Interviewer: The target is a VapC family toxin from a type II toxin-antitoxin system.

Target sequence: MPGRQIVCDVSVIVKWVIKEDYSDYAERIRIDCLNGRITVVIPSIAIAEVADALRKYYLRGLISEDYLRRALNLLKDSLLNIYGITWESIISASELSIKYGISIYDANIRGLSHET

Starting nanobody, numbered sequentially along the chain: QVQLQESGGGLVQAGGSLKLSCTASGLTSAILGMGWFRQIARKKREFVASINTLSGDTNYLDSVKGRFIISRDDAKNTLYLQMNSLKPEDTAVYYCAASLNFRGPISTGEYGYWGQGTQVTVSS

Predicted complex (target, then binder):
Amino acid sequence: MPGRQIVCDVSVIVKWVIKEDYSDYAERIRIDCLNGRITVVIPSIAIAEVADALRKYYLRGLISEDYLRRALNLLKDSLLNIYGITWESIISASELSIKYGISIYDANIRGLSHET
Amino acid sequence: QVQLQESGGGLVQAGGSLKLSCTASGLTSAILGMGWFRQIARKKREFVASINTLSGDTNYLDSVKGRFIISRDDAKNTLYLQMNSLKPEDTAVYYCAASLNFRGPISTGEYGYWGQGTQVTVSS
């Protein structure tokens, strides 16, 4: 029985590995996720968005290449629930988004839980 | 979650050296900080050294700076404490600790996972 599902912004996940952006809120979410109290859900494209955000820290000289690699590996093993994005899932999500007035990201996650 | 097992303790003469190891298992890739603490009889656990697993930054108790070296082997999930120029005052039970956050590298309350400890005894 997985814990309550929470959709997180890319910015929250970046705060897990960038000390200068540290947030008590982001830390609680990560600890609760690792302890199984919640499930953090992201679409697969969010992995690339997180990596690009971290790459910007590297390009600004704020983190090393080794830091970037270690941070990405840590995030890989953080028990995130990653959903695939397909043309079918996005078309379904757009319909739900319009009908219920929610973001495509939120609609996609809800739609994927109903399509199996 | 995270399990920690220390080894390498023992009896050593003053001026000698000893290397402690701590092997982590379970959800080890989520660890952001690791450290060594020690408990001298009838005292609270005292911070000895810590390392940040992403940056490699280290912190040391002032009285061990220059004598103790903390290091980590990422591939083996093993934390080390090289203890040189040991003094009788270093006699203690040494504990390995791990944290899933960036906070408080010197406070015991910020470490959620602990080993059972290994005895280090330094004789005169």

Designer: All structures and effects of edits discussed here come from computer predictions, not measurements.

Interviewer: What does S55I, in the binder's CDR2, do?

Designer: It is computed to be unfavorable. Ser55 rests against the target's Tyr67, whereas the isoleucine mutant cannot be placed reliably on the target. A branched hydrocarbon may suit this spot poorly. The starting design remains the current lead.

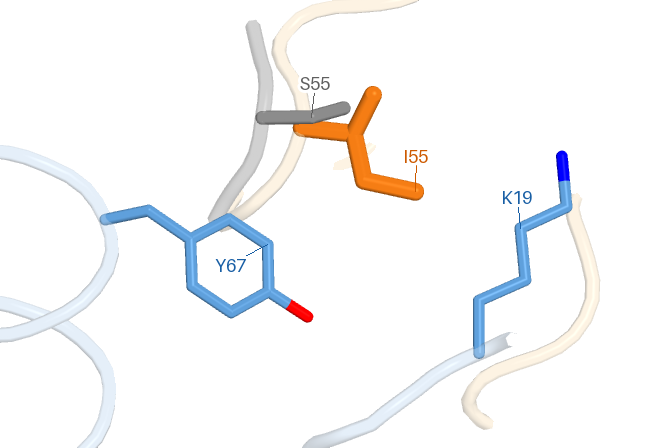
S55I near the target's Lys19 and Tyr67, with the old side chain gray, the new one orange and target residues blue. The close-ups each come from a single predicted structure, whose polar contacts are dashed; the text goes by what most predictions agree on, which may be fewer bonds.

Interviewer: And R103M, in CDR3?

Designer: The predicted effect is strongly negative. Arg103 forms a salt bridge with the target's Glu27, and the mutant has no dependable binding mode. Methionine is long but uncharged, so I infer that this version of the loop relies on its positive charge.

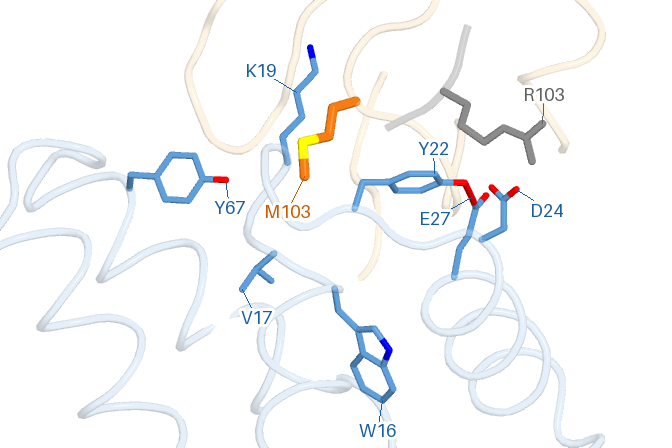
R103M overlaid on the earlier pose, near the target's Tyr22, Asp24 and Glu27.

Interviewer: What about N101R, in the same loop?

Designer: It comes out ahead in the prediction and becomes the current lead. Arg101 still lies against the target's Glu27, though without asparagine's hydrogen bond. The binder's Phe102 gains contact with the target's Trp16 and Ile18, and Arg103 gains a hydrogen bond to the target's Tyr22. Extra positive charge beside an acidic patch may help the whole loop settle.

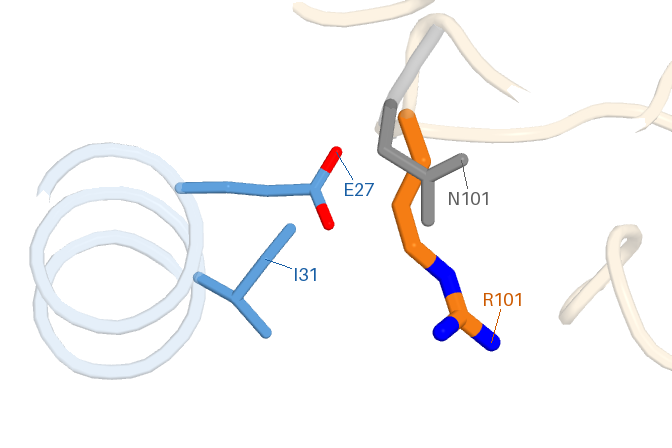
N101R beside the target's Glu27 and Ile31.

Interviewer: How does L32M+L54I fare?

Designer: The pair is predicted to be harmful. In CDR1, Met32 keeps leucine's contact with the target's Leu74 and adds Val17 and Arg30. In CDR2, Ile54 trades the target's Val17 for Ala71 and Leu74, while Phe102 loses the target's Trp16. Shape may matter more than the number of neighbors, but neither edit can be blamed alone.

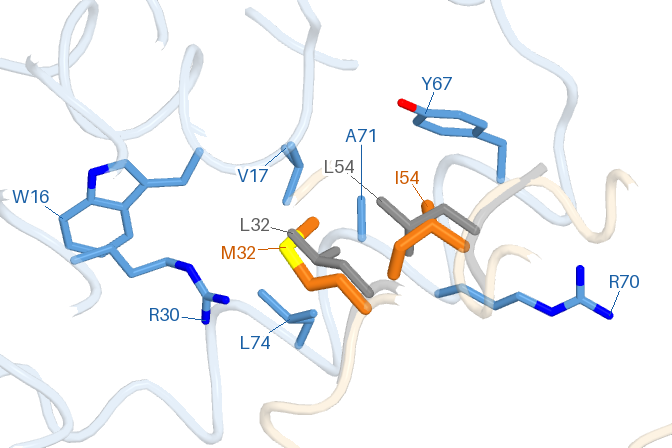
L32M+L54I among the target's Val17, Arg30, Tyr67 and Leu74.

Interviewer: What happens with S55D+F102L?

Designer: The predicted effect is neutral, so the current lead stands. Asp55 retains serine's contact with the target's Tyr67 and adds a salt bridge to Lys19. Leu102 exchanges the target's Trp16 for Tyr22 and makes a backbone hydrogen bond to Glu27. The binder's Leu54 loses its backbone hydrogen bond to the target's Arg70, so gains and losses may cancel.

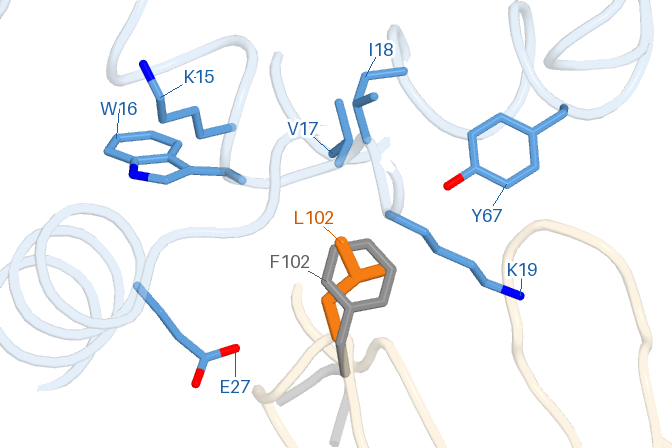
F102L near the target's Trp16, Val17, Lys19 and Glu27.

Interviewer: And F102L by itself?

Designer: It is predicted to be harmless, with no gain, and is not adopted. Leu102 makes the same exchange while keeping the target's Val17, Ile18 and Lys19, which suggests that an aromatic ring is dispensable here. Comparison with the previous mutant also implies that S55D adds little at this stage.

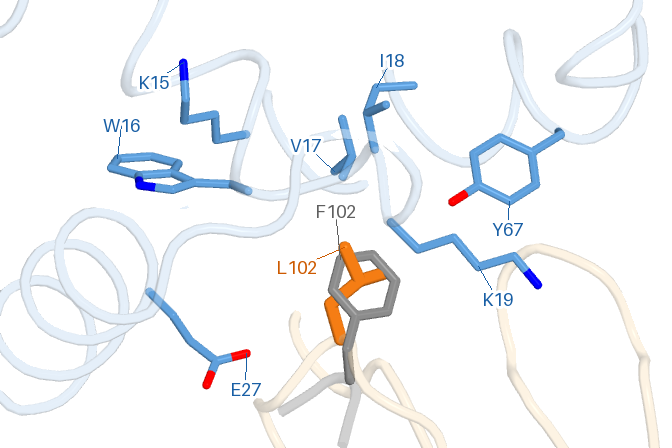
F102L beside the target's Trp16, Val17, Ile18 and Lys19.

Interviewer: What does A30V+L32F+R101K give?

Designer: This mutant comes out behind in the prediction. In CDR1, Val30 adds contact with the target's Asp77, and Phe32 with its Val17 and Arg30. Lys101 touches the target's Glu27 as arginine does, while the binder's Leu54 loses its backbone hydrogen bond. These contacts do not reveal which edit is responsible.

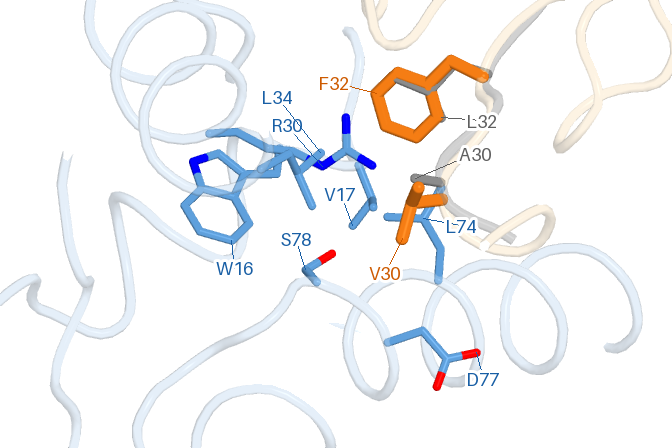
A30V+L32F near the target's Arg30, Leu34, Leu74 and Asp77.

Interviewer: How about I31L, in CDR1?

Designer: It comes out level in the prediction and is left behind. Both side chains only graze the target's Leu74, so rearranging the branch probably changes little that the target senses.

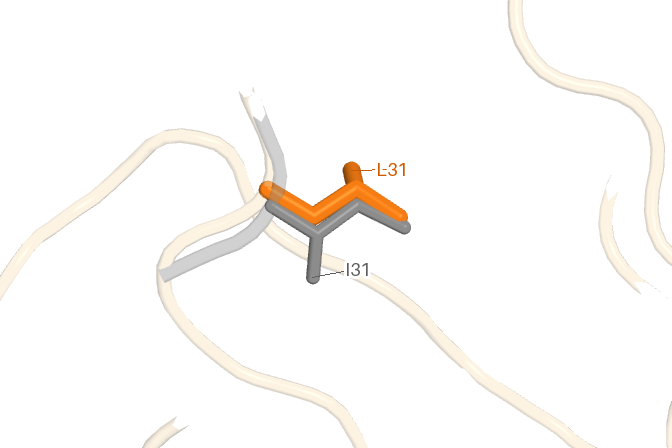
I31L, with no target residue near enough to draw.

Interviewer: And S55L+R103I?

Designer: That is computed to be very unfavorable, with no trustworthy placement on the target. In the current lead, Arg103 hydrogen-bonds to the target's Tyr22 and pairs with its Asp24, while Ser55 touches its Tyr67. An isoleucine side chain can make neither polar interaction, although the edit at 55 may also contribute.

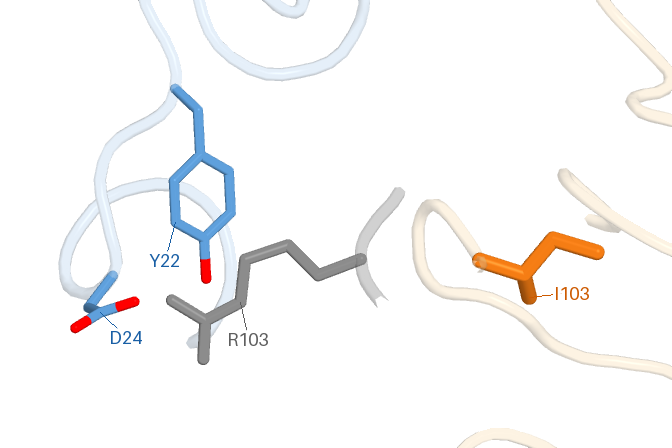
R103I beside the target's Tyr22 and Asp24.

Interviewer: What comes of L54Y+R103N+Y113K?

Designer: It falls far behind in the prediction, and its binding mode is uncertain. Tyrosine may crowd the space Leu54 occupies among the target's Val17, Tyr67 and Arg70, and Asn103 lacks arginine's charge and reach. Tyr113, in CDR3, only brushes the target's Asn35 beforehand. The three effects cannot be separated.

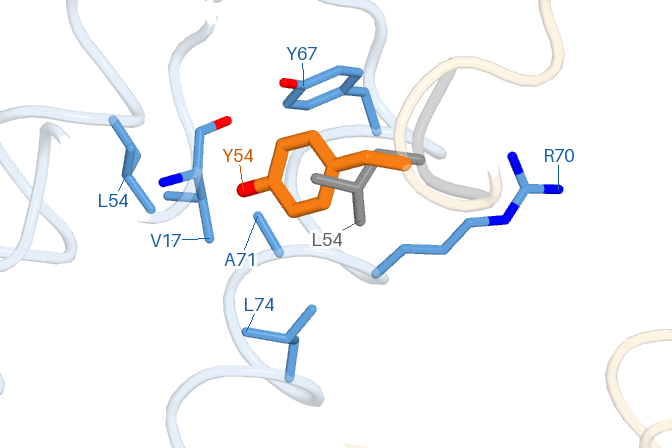
L54Y overlaid on the earlier pose, among the target's Val17, Tyr67 and Arg70.

Interviewer: What does A30Y do?

Designer: Its predicted effect is negative. Tyr30 keeps alanine's contacts with the target's Arg30 and Leu34, reaches Asp77, Ser78 and Leu79, and hydrogen-bonds to the Asp77 backbone. However, the binder's Leu54 and Arg103 lose hydrogen bonds, and Phe102 loses the target's Trp16. Accommodating the large ring may disturb the other loops.

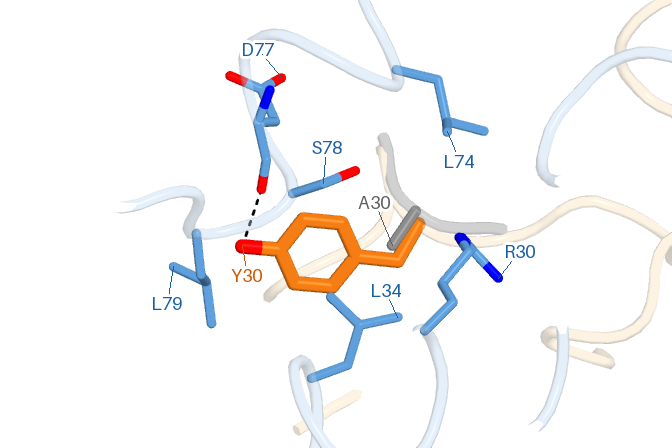
A30Y near the target's Leu34, Asp77, Ser78 and Leu79.

Interviewer: And L27W+L54K+S55R?

Designer: It is predicted to be very harmful, leaving no reliable complex to inspect. Leu27, in CDR1, has only a glancing contact with the target's Leu34, but Leu54 and Ser55 both meet its Tyr67. Two positive charges there could be repelled by the target's Lys19 and Arg70, though the tryptophan may share the blame.

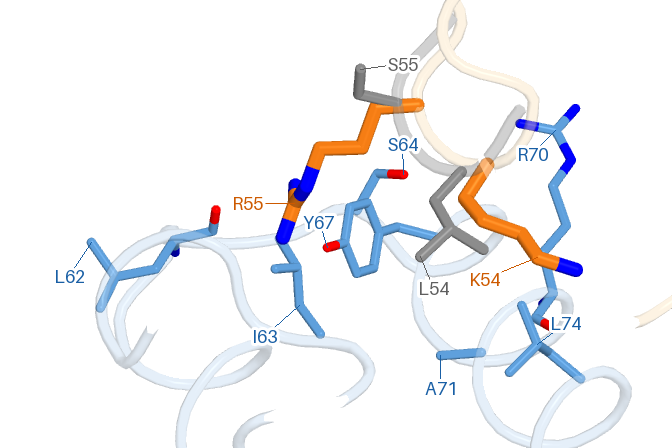
L54K+S55R overlaid on the earlier pose, near the target's Tyr67, Arg70 and Leu74.

Interviewer: How does A30V+S55D+F102L compare?

Designer: It is computed to be favorable, and all three edits enter the current lead. Val30 keeps alanine's contacts and adds the target's Asp77. Asp55 again pairs with the target's Lys19, and Leu102 reaches its Tyr22. Arg101 gains the target's Ile31, while Arg103 loses its hydrogen bond to Tyr22. Since S55D+F102L is neutral, valine appears to tip the balance in this background, perhaps by filling a small gap.

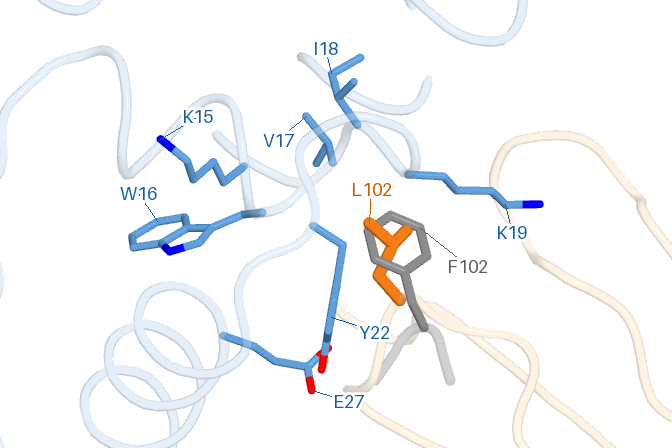
F102L among the target's Val17, Ile18, Lys19 and Tyr22.

Interviewer: What about R101W?

Designer: The predicted effect is strongly negative. Tryptophan lies against the target's Glu27 and Ile31 just as arginine does, but cannot form the salt bridge Arg101 now makes with Glu27. That suggests packing alone is insufficient here.

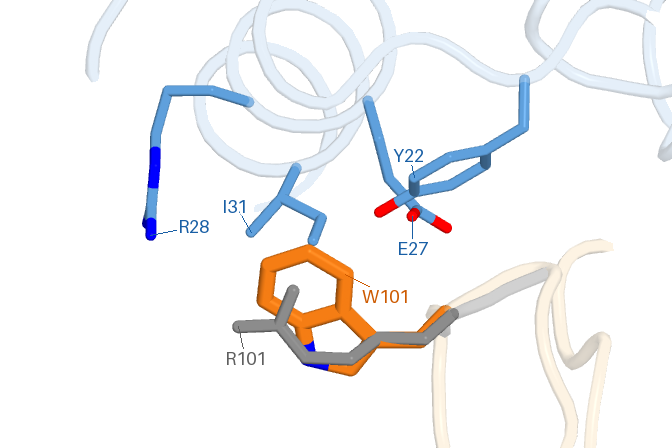
R101W beside the target's Glu27 and Ile31.

Interviewer: And L32E+L100E+L102Y?

Designer: This mutant is computed to be highly unfavorable and finds no convincing placement. In the current lead, Leu32 meets the target's Arg30 and Leu74, Leu100 its Ile31 and Leu34, and Leu102 the patch around its Val17. Burying two carboxylates is probably costly, and tyrosine may fit poorly, but no edit is isolated.

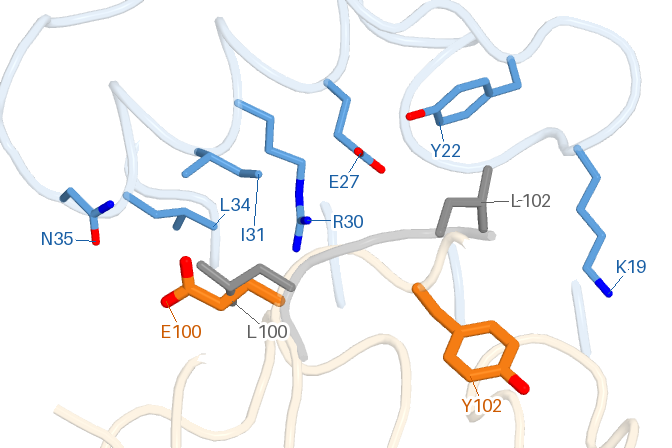
L100E+L102Y overlaid on the earlier pose, near the target's Tyr22, Glu27, Ile31 and Leu34.

Interviewer: What does N52E+G112N change?

Designer: The predicted effect is about nil, so neither edit is kept. In CDR2, Glu52 turns a marginal contact with the target's Lys19 into a salt bridge, while CDR3 position 112 has no lasting contact either way. The binder's Asp55 already pairs with that lysine, so another partner may be redundant.

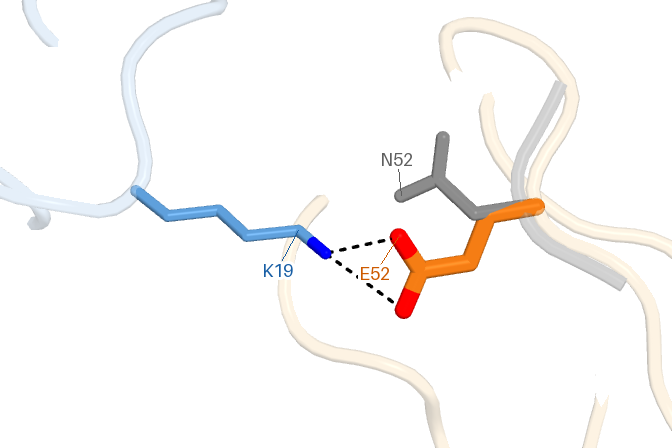
N52E beside the target's Lys19.

Interviewer: How does V30S fare?

Designer: It comes out behind in the prediction. Serine keeps the contacts with the target's Arg30 and Leu34, but replaces valine's packing against Asp77 with a hydrogen bond to that residue's backbone. A compact nonpolar group seems worth more here than the added bond.

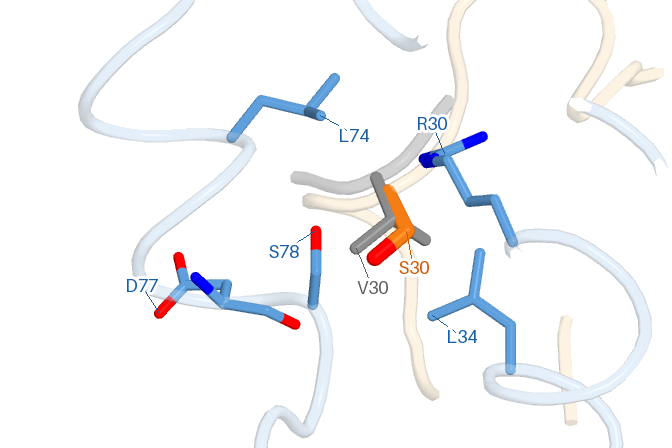
V30S near the target's Arg30, Leu34 and Asp77.

Interviewer: And R103L+G104P?

Designer: The pair is predicted to be helpful and joins the current lead. By now Arg103 only leans on the target's Tyr22, without a salt bridge, and Leu103 touches both Tyr22 and Lys19. With the binder's Arg101 serving the acidic patch, the charge at 103 may have become expendable. Neither residue at 104 holds a steady contact, but proline could stiffen the loop, so the credit cannot be assigned.

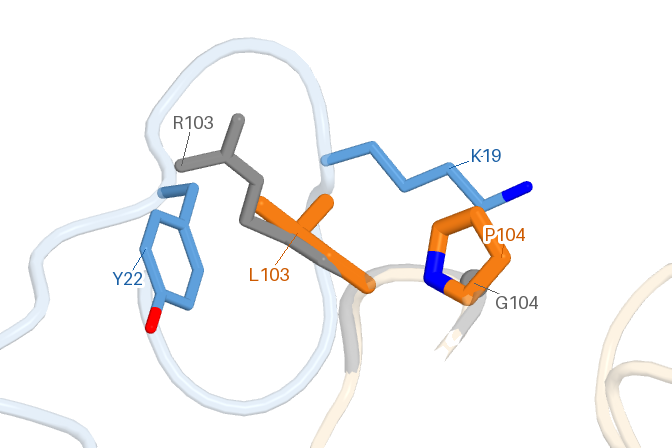
R103L+G104P beside the target's Lys19 and Tyr22.

Interviewer: What does L103S do?

Designer: It is computed to be unfavorable. Serine loses the target's Tyr22 and scarcely reaches Lys19. The binder's Asp55 and Asp57 also lose their salt bridges to that lysine, and Leu102 loses the tyrosine. Leucine's bulk may hold this cluster together.

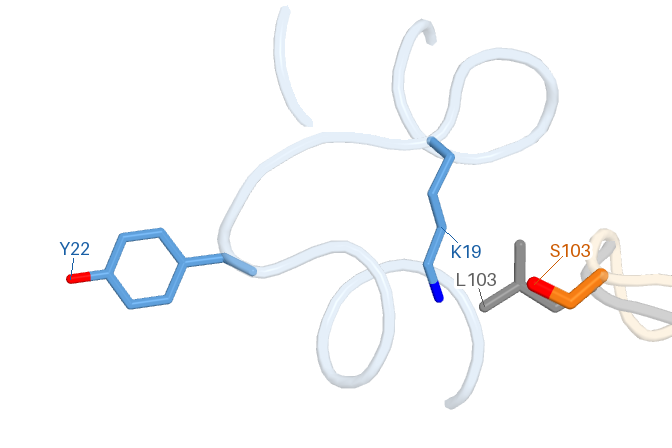
L103S near the target's Lys19 and Tyr22.

Interviewer: Which design is best overall?

Designer: The one carrying A30V+S55D+N101R+F102L+R103L+G104P. It comes out far ahead of the start in the prediction, with a confidently modelled interface.

Final sequence: QVQLQESGGGLVQAGGSLKLSCTASGLTSVILGMGWFRQIARKKREFVASINTLDGDTNYLDSVKGRFIISRDDAKNTLYLQMNSLKPEDTAVYYCAASLRLLPPISTGEYGYWGQGTQVTVSS

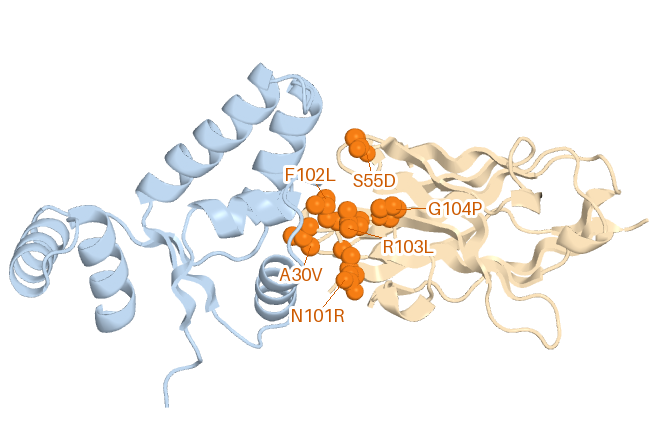
The final complex, with the target pale blue, the binder pale orange and side chains that differ from the start as orange spheres.

Interviewer: What does this target want from a binder?

Designer: The predictions favor moderately sized nonpolar side chains across all three loops. In CDR1, Val30 meets the target's Leu34 and Asp77, and Leu32 its Leu74. In CDR2, Leu54 sits among the target's Val17, Tyr67 and Arg70. In CDR3, Leu100 covers the target's Ile31 and Leu34, while Leu102 and Leu103, followed by Pro104, cover the region around its Lys19 and Tyr22.

They also favor complementary charges around that packing: Arg101 for the target's Asp24 and Glu27, Asp55 and Asp57 for its Lys19, and framework Asp74 for its Arg70. Hydrogen bonds link the binder's Ser29 to the target's Asp77, and the backbones of Val30 and Leu100 to its Arg30. The roles of Ser29, Asp57 and Asp74 rest on modelled contacts alone.

In the binder, the predictions argue against tyrosine or serine at 30, isoleucine at 55, tryptophan at 101 and serine at 103, and against removing Arg103 while it still makes a salt bridge. Combined edits suggest, less firmly, avoiding charges at 32, 54 and 100, and a positive one at 55. An added contact is no guarantee of a predicted gain, so each needs weighing against what the rest of the interface gives up.